# Editing a minibinder against an archaeal bis(5'-nucleosyl)-tetraphosphatase

The target, bis(5'-nucleosyl)-tetraphosphatase (asymmetrical): MAKERSCGAVVVRQDTDLQYLILQYGAGHWDLVKGHGERGESEEETVLRELEEETGITRAEFVPGFREEVHYFFQRRAHTVYKEVVYYLIETPEEEVTLSDEHIDYRWLPYGEAQQTITFANSRRVVEGAHEHLKAVRNPKNA

The starting minibinder: QNYTWASDQELSKRLYELVEKHGPDGEEKYNRIRKALNPDAPDDDPEPFSYEEMKKIYEGLKAEQ

Modelled complex:
Amino acid sequence: MAKERSCGAVVVRQDTDLQYLILQYGAGHWDLVKGHGERGESEEETVLRELEEETGITRAEFVPGFREEVHYFFQRRAHTVYKEVVYYLIETPEEEVTLSDEHIDYRWLPYGEAQQTITFANSRRVVEGAHEHLKAVRNPKNA
Amino acid sequence: QNYTWASDQELSKRLYELVEKHGPDGEEKYNRIRKALNPDAPDDDPEPFSYEEMKKIYEGLKAEQ
Repeated sequence: MAKERSCGAVVVRQDTDLQYLILQYGAGHWDLVKGHGERGESEEETVLRELEEETGITRAEFVPGFREEVHYFFQRRAHTVYKEVVYYLIETPEEEVTLSDEHIDYRWLPYGEAQQTITFANSRRVVEGAHEHLKAVRNPKNA
Repeated sequence: QNYTWASDQELSKRLYELVEKHGPDGEEKYNRIRKALNPDAPDDDPEPFSYEEMKKIYEGLKAEQ
């Protein structure tokens, strides 16, 4: 069975509230930035390259201690694909987004609206995990 | 919710392992069972398969071992 592996990120920006970057893909669904690794790339190198290629964001910092994998099946061109995605957590000061051809829209959203906008449960769960992680890192006494 | 998420992820991994365990025929068996369960499934759908669909496919593959 065809197997795909991607690396992606929950991307956040601090404004009045913490904002989550959610992209609209060409098929119409809203999801996190992700893409395939290239030969010789680490997971983190893939994340940073895909982030720049898909959004133009270059000022990015990994939040330590967050790495989440998801596994699922989906249909492409009448074939079933087994997909693995590893997600990291990134903070950026950049608000401006320049989309690639792969995406038709984007939003910076506070957590609640991000959860309402993300189309699929797997990615909503990842964002929930990132949100909980950020709360723990920023206030470890109350973690 | 946490039970559903954990069960979904574990089932996804176990189902892939079961397909591989069937050897060269595993994908064909998987696709046949899935098509029987959902004959009108679109050729392109980014939506992850549901827990219930995966469970039915898993049970069908187990029965063919």

The site centers on the target's strands from Glu69 to Tyr82, flanked by its Met1, His29, Phe120 and Arg125. The binder meets this surface with its helices and a loop whose backbone hydrogen-bonds along the target's. Below, target residues are marked as such; all others are the binder's. Every structure and binding outcome here is computed, not measured.

## 1. Val19→Met and Tyr30→His

Is predicted binding enhanced in this mutant? No, it is essentially unaltered from the start.

Met19 rests against target Met1, as valine does. His30 keeps tyrosine's contacts with target Met1 and Thr80 but misses target Phe73, at no evident net cost.

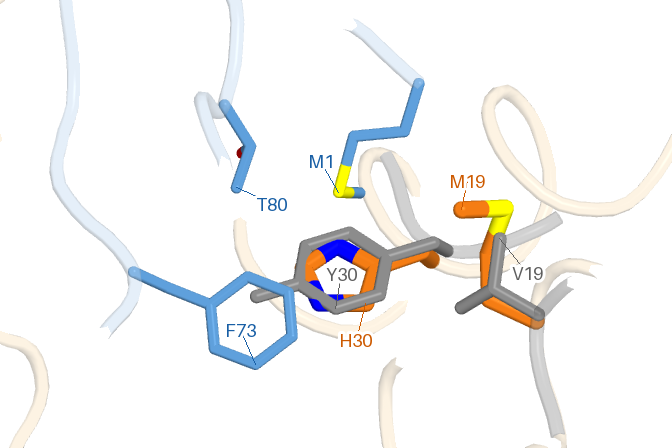
Tyr30→His and Val19→Met, with old side chains gray, new ones orange, and target Met1, Phe73 and Thr80 blue. Dashes in these pictures mark polar contacts in a single prediction; some don't hold up in repeat predictions, and the text doesn't count them.

## 2. Ser12→Ala and Glu47→Lys

True or false: these edits are predicted to favor binding. False; it looks unaffected.

Ala12 loses serine's hydrogen bond to the backbone of target His71 but stays against that residue. Position 47 touches target Phe120 with either charge, suggesting that charge matters little there.

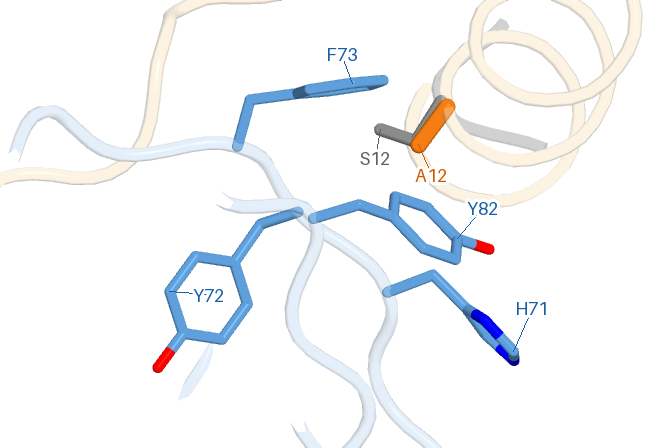
Ser12→Ala beside target His71 and Phe73.

## 3. Tyr16→Trp and Pro46→Leu

How does this mutant stack up against the running best on predicted binding? Behind it.

Trp16 keeps tyrosine's partners, target Met1, Lys3 and Tyr82. Leu46 holds target Phe120 but trades target His29 for Phe74. That shift may explain the decline, though neither edit is isolated.

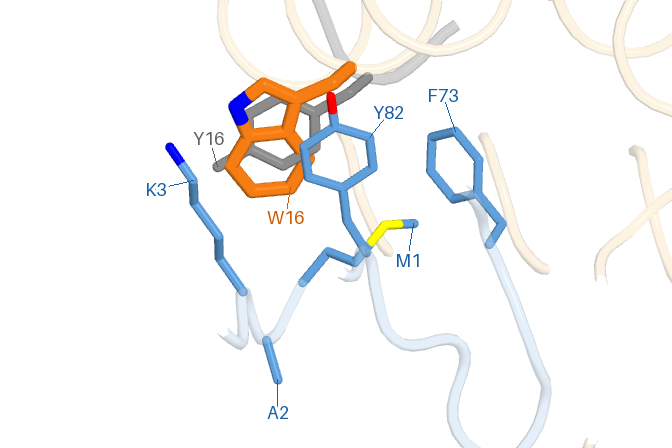
Tyr16→Trp beside target Met1, Lys3 and Tyr82.

## 4. Glu27→Arg and Asp43→Ala

Would this mutant be a stronger or weaker candidate? Neither; its predicted binding seems equivalent.

Arg27 stays against target Met1 and adds a hydrogen bond to target His79. Ala43 preserves the backbone bonds to target Arg77 and Ala78, which need no acidic side chain.

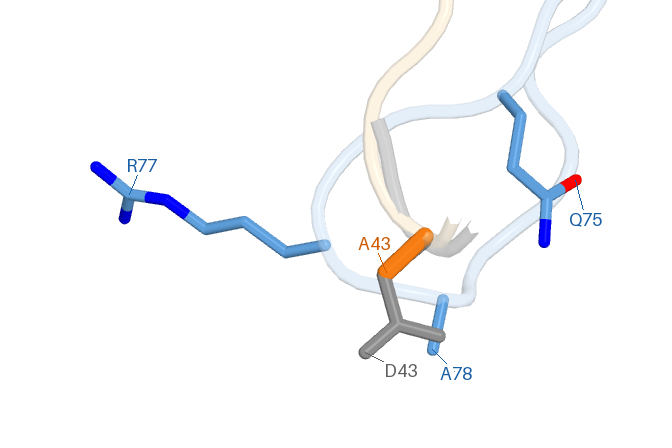
Asp43→Ala near target Gln75, Arg77 and Ala78.

## 5. Ser12→Thr, Glu27→Gln and Glu47→Pro

Is this mutant predicted to be the better binder? No, far worse.

Thr12 touches target His71, Tyr72 and Phe73 but lacks serine's hydrogen bond, while Gln27 keeps target Met1. Pro47 leaves target Phe120, and Arg34, Pro46 and Pro48 lose target Gln75, His29 and Tyr72, respectively. Three consecutive prolines may distort the loop.

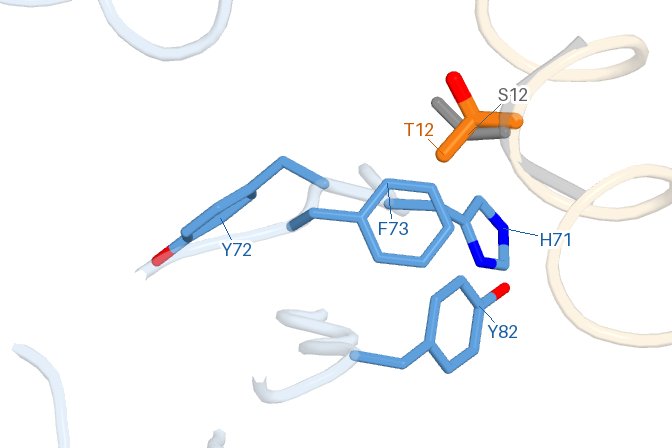
Ser12→Thr beside target His71, Tyr72 and Phe73.

## 6. Pro46→Gln and Pro48→Leu

Do these edits enhance predicted binding? No, it is greatly diminished.

Gln46 only grazes target His29 and Phe120, where proline sits snugly. Leu48 retains target Tyr72 and Phe120, but Ser12 loses its hydrogen bond and Asp43 leaves target Ala78. Removing both rigid rings may loosen the loop.

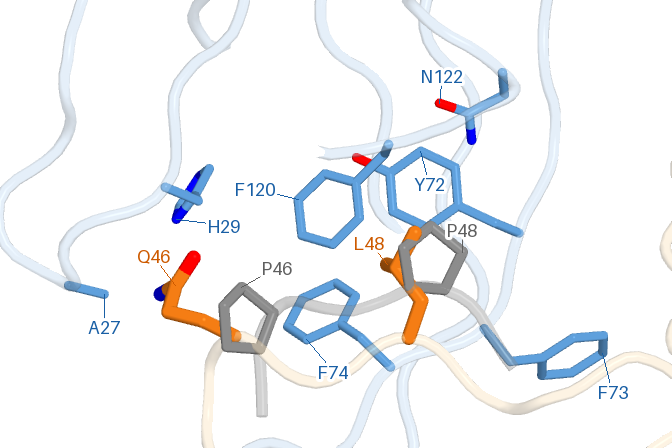
Pro48→Leu and Pro46→Gln near target His29, Tyr72 and Phe120.

## 7. Trp5→Phe and Glu47→Ala

True or false: relative to the running best, these edits would favor modelled binding. True, and both carry forward.

Phe5 gives up tryptophan's contacts with target Val70, Asn122 and Arg125, while Asp8 gains a salt bridge to that arginine. Removing the bulky indole may let the charges pair. Ala47 still meets target Phe120. Neither edit can be credited alone.

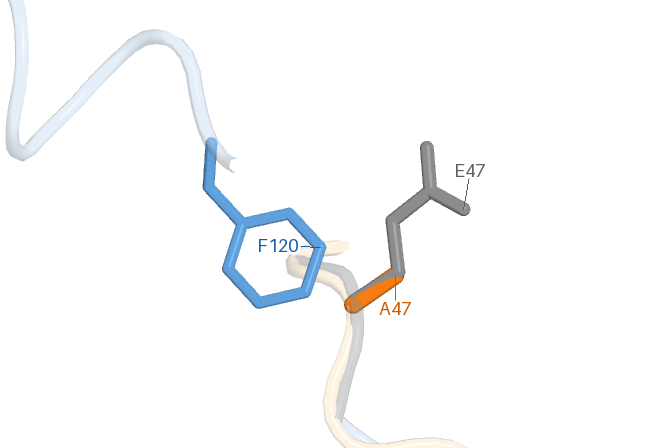
Glu47→Ala beside target Phe120.

## 8. Asn31→Phe, Asp45→His and Pro46→Leu

Where does this mutant stand against the running best on predicted binding? Far behind it.

Phe31 cannot make asparagine's hydrogen bond to target Thr80, which Phe49 also leaves. Leu46 loses target His29 and merely brushes target Phe120. His45 keeps the backbone pairing with target Gln75, and Pro42 and Asp43 gain bonds to that residue, apparently without compensating.

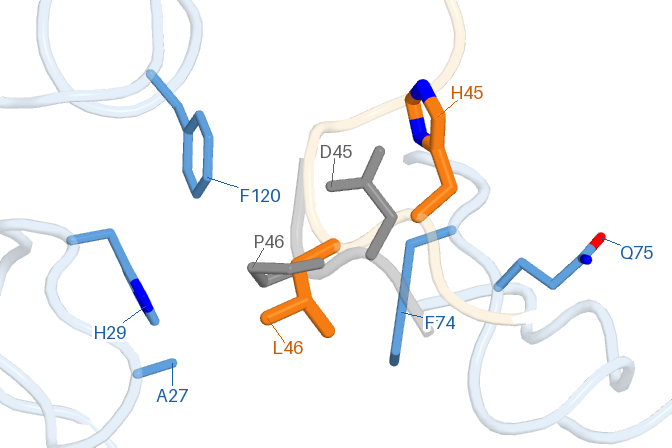
Pro46→Leu and Asp45→His near target His29, Gln75 and Phe120.

## 9. Gln9→Asn, Ser12→Ala and Asp45→Ser

Would this mutant be a stronger or weaker candidate? Stronger, the prediction suggests; it becomes the running best.

The shorter Asn9 keeps glutamine's bond to the backbone of target His71 and adds another at target Glu69. Ala12 gives up its hydrogen bond and nestles against target His71 and Phe73. Ser45 preserves the backbone pairing with target Gln75, though Asp43 leaves target Ala78. Asparagine's fit plausibly helps, but is not tested alone.

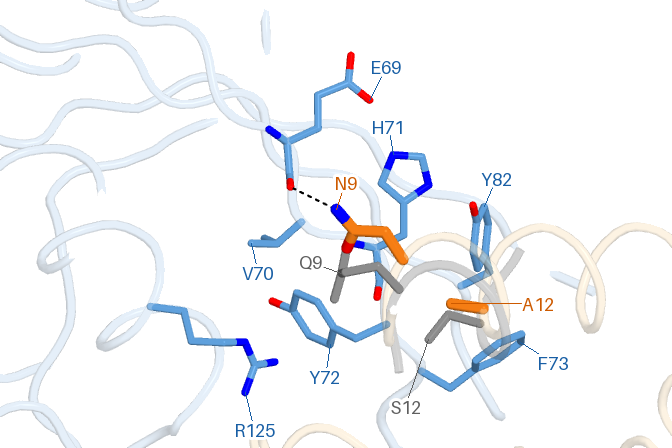
Gln9→Asn and Ser12→Ala along target Glu69, His71 and Phe73.

## 10. Pro46→Gln and Pro48→Tyr

Is this mutant predicted to bind better? No, much worse.

Tyr48 adds hydrogen bonds to the backbone of target Ala121 and Asn122, but Gln46 abandons target His29 and Phe120 for target Ala27. Ala47 also loses target Phe120, and Phe49 target Phe74. New bonds apparently cannot offset a disturbed loop.

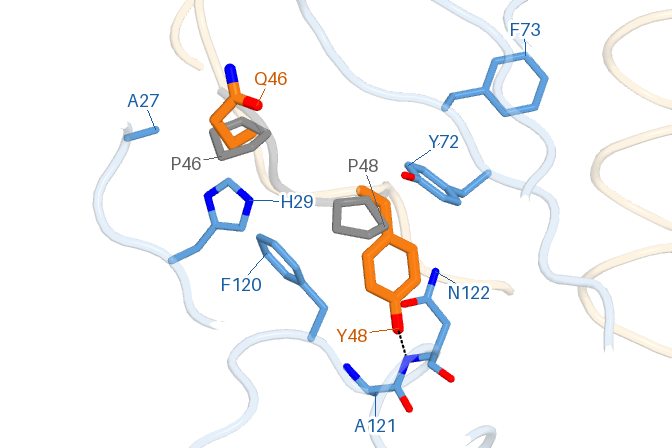
Pro48→Tyr and Pro46→Gln near target His29, Phe120 and Asn122.

## 11. Asn9→Asp and Tyr16→Lys

Is computed binding enhanced in this mutant? No, essentially unaltered.

Asp9 loses the bond to target Glu69 but gains another to target His71. Lys16 keeps only target Tyr82, so an aromatic ring here seems dispensable.

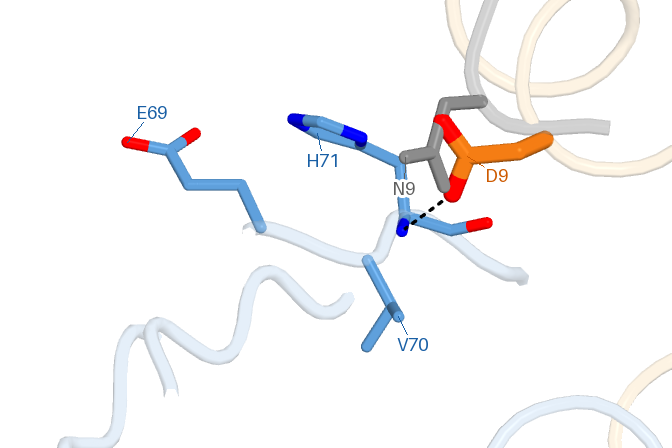
Asn9→Asp beside target Glu69, Val70 and His71.

## 12. Tyr16→Trp and Glu20→Arg

True or false: these edits are expected to favor binding. False; it stays about level.

Trp16 again preserves tyrosine's contacts. Arg20 drops glutamate's bond to the backbone of target Met1, and Glu27 takes it up. Tryptophan's tolerance here points toward Leu46 as the liability in mutant 3.

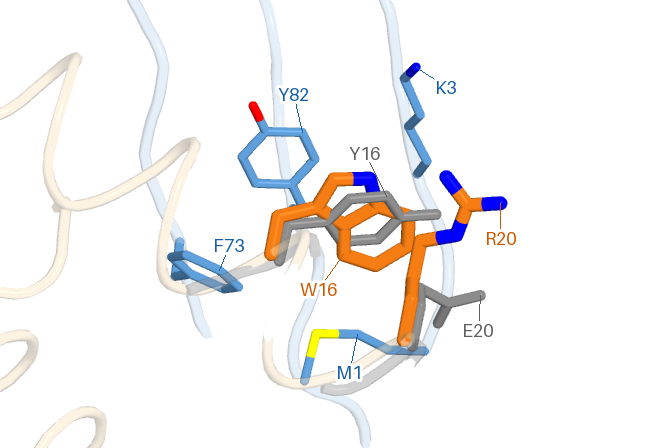
Tyr16→Trp and Glu20→Arg near target Met1, Lys3 and Tyr82.

## 13. Asp43→Ser and Pro48→Leu

How does this mutant compare with the running best on modelled binding? It falls far behind.

Ser43 loses the backbone bond to target Arg77. Leu48 additionally reaches target Asn122, yet Pro46, Ala47 and Phe49 lose target His29, Phe120 and Gln75, respectively. Pro48 may serve to position its neighbors.

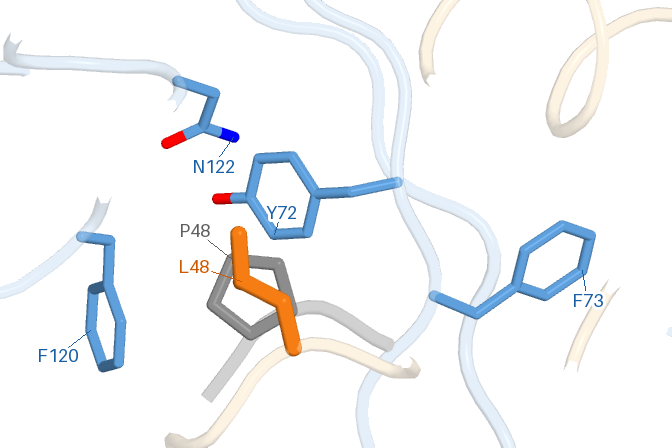
Pro48→Leu beside target Tyr72, Phe120 and Asn122.

## 14. Tyr30→Phe and Phe49→Ile

Would these edits make a stronger or weaker candidate? Stronger, by prediction, and both join the running best.

Phe30 keeps target Met1, Phe73 and Thr80 without the hydroxyl. Ile49 retains backbone pairing and packing with target Phe73 but sheds target Phe74, Gln75 and Thr80. Meanwhile Tyr16 reaches target Phe73, and Glu27 bonds to the backbone of target Thr80. Together, the smaller side chains may let the helices settle closer.

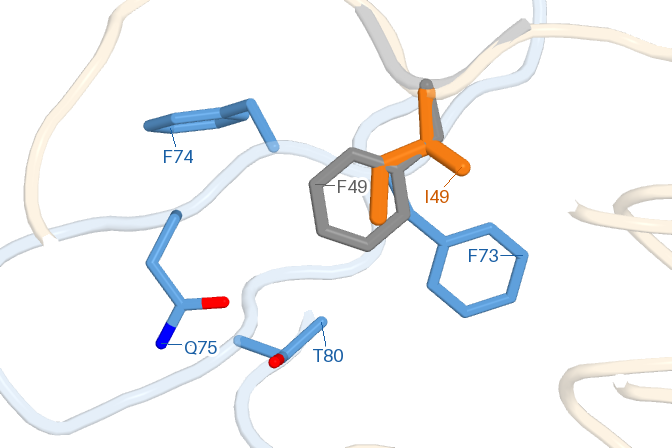
Phe49→Ile near target Phe73, Phe74, Gln75 and Thr80.

## 15. Leu15→Gln and Ala47→Pro

Is this mutant predicted to be the better binder? No, far worse.

Leu15 and Ala47 lie against target Phe73 and Phe120, respectively. The mutant cannot be placed reliably, so its contacts offer no explanation. A polar group beside an aromatic ring, or proline constraining the loop, could be responsible.

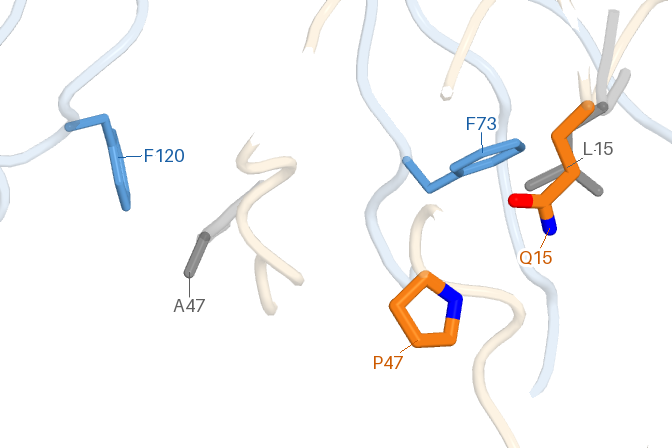
Leu15→Gln and Ala47→Pro with target Phe73 and Phe120.

## 16. Tyr16→Leu and Pro42→Ala

Do these edits enhance predicted binding? No, it is essentially unchanged.

Leu16 keeps target Lys3 and Tyr82 but loses target Met1 and Phe73. Glu20 switches from target Met1 to a salt bridge with target Lys3, perhaps compensating. Position 42 only skims target Gln75 either way.

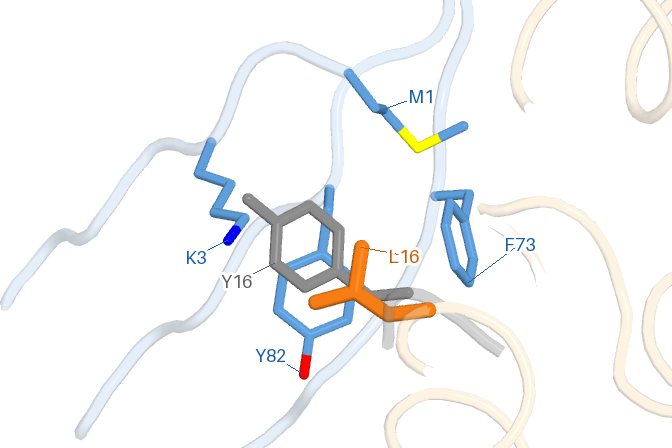
Tyr16→Leu near target Met1, Lys3, Phe73 and Tyr82.

## 17. Asp8→Asn, Arg14→Glu and Pro46→Ile

True or false: these edits would favor computed binding. False; it is about the same.

Asn8 forfeits the salt bridge to target Arg125, while Asn31 and Arg34 gain contact with target Gln75. Position 14 stays off the interface. Ile46 keeps target His29 and Phe120, suggesting that this fit matters more than proline's ring.

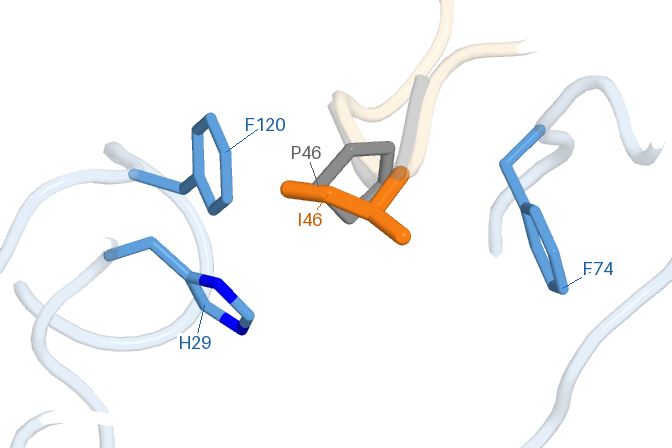
Pro46→Ile beside target His29, Phe74 and Phe120.

## What this target wants from a binder

Mutant 14 is the overall best, with far better predicted binding than the start. It carries Trp5→Phe, Gln9→Asn, Ser12→Ala, Tyr30→Phe, Asp45→Ser, Glu47→Ala and Phe49→Ile.

Its sequence: QNYTFASDNELAKRLYELVEKHGPDGEEKFNRIRKALNPDAPDDSPAPISYEEMKKIYEGLKAEQ

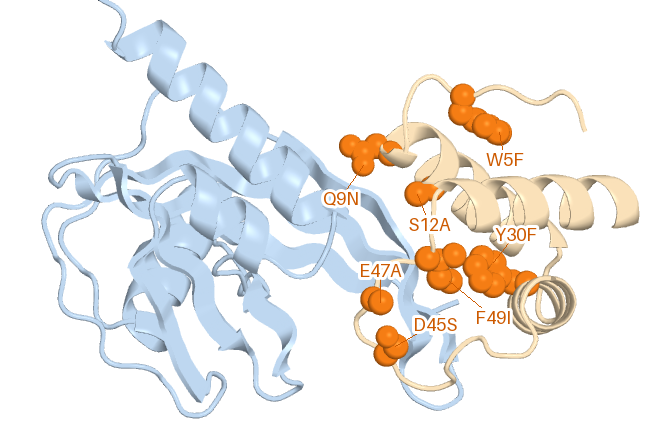
The final complex, with the target pale blue, the binder pale orange and changed side chains as orange spheres.

The predictions favor a loop whose backbone at positions 43, 45 and 49 pairs with target Arg77, Gln75 and Phe73. Within it, they favor Pro48 against target Tyr72 and Phe120, and proline or isoleucine at 46 against target His29 and Phe120.

Around target Phe73, they favor nonpolar side chains: Leu15, Phe30, Ile49 and Met54. Near target His71, a short hydrogen-bonding residue suits position 9 and a small one suits position 12. Position 16 accepts varied chemistry.

The predictions argue against proline at 47, leucine or glutamine at 46, and replacing Pro48, although each is tested only alongside other edits. Preserving the loop's fit appears to matter more than adding contacts.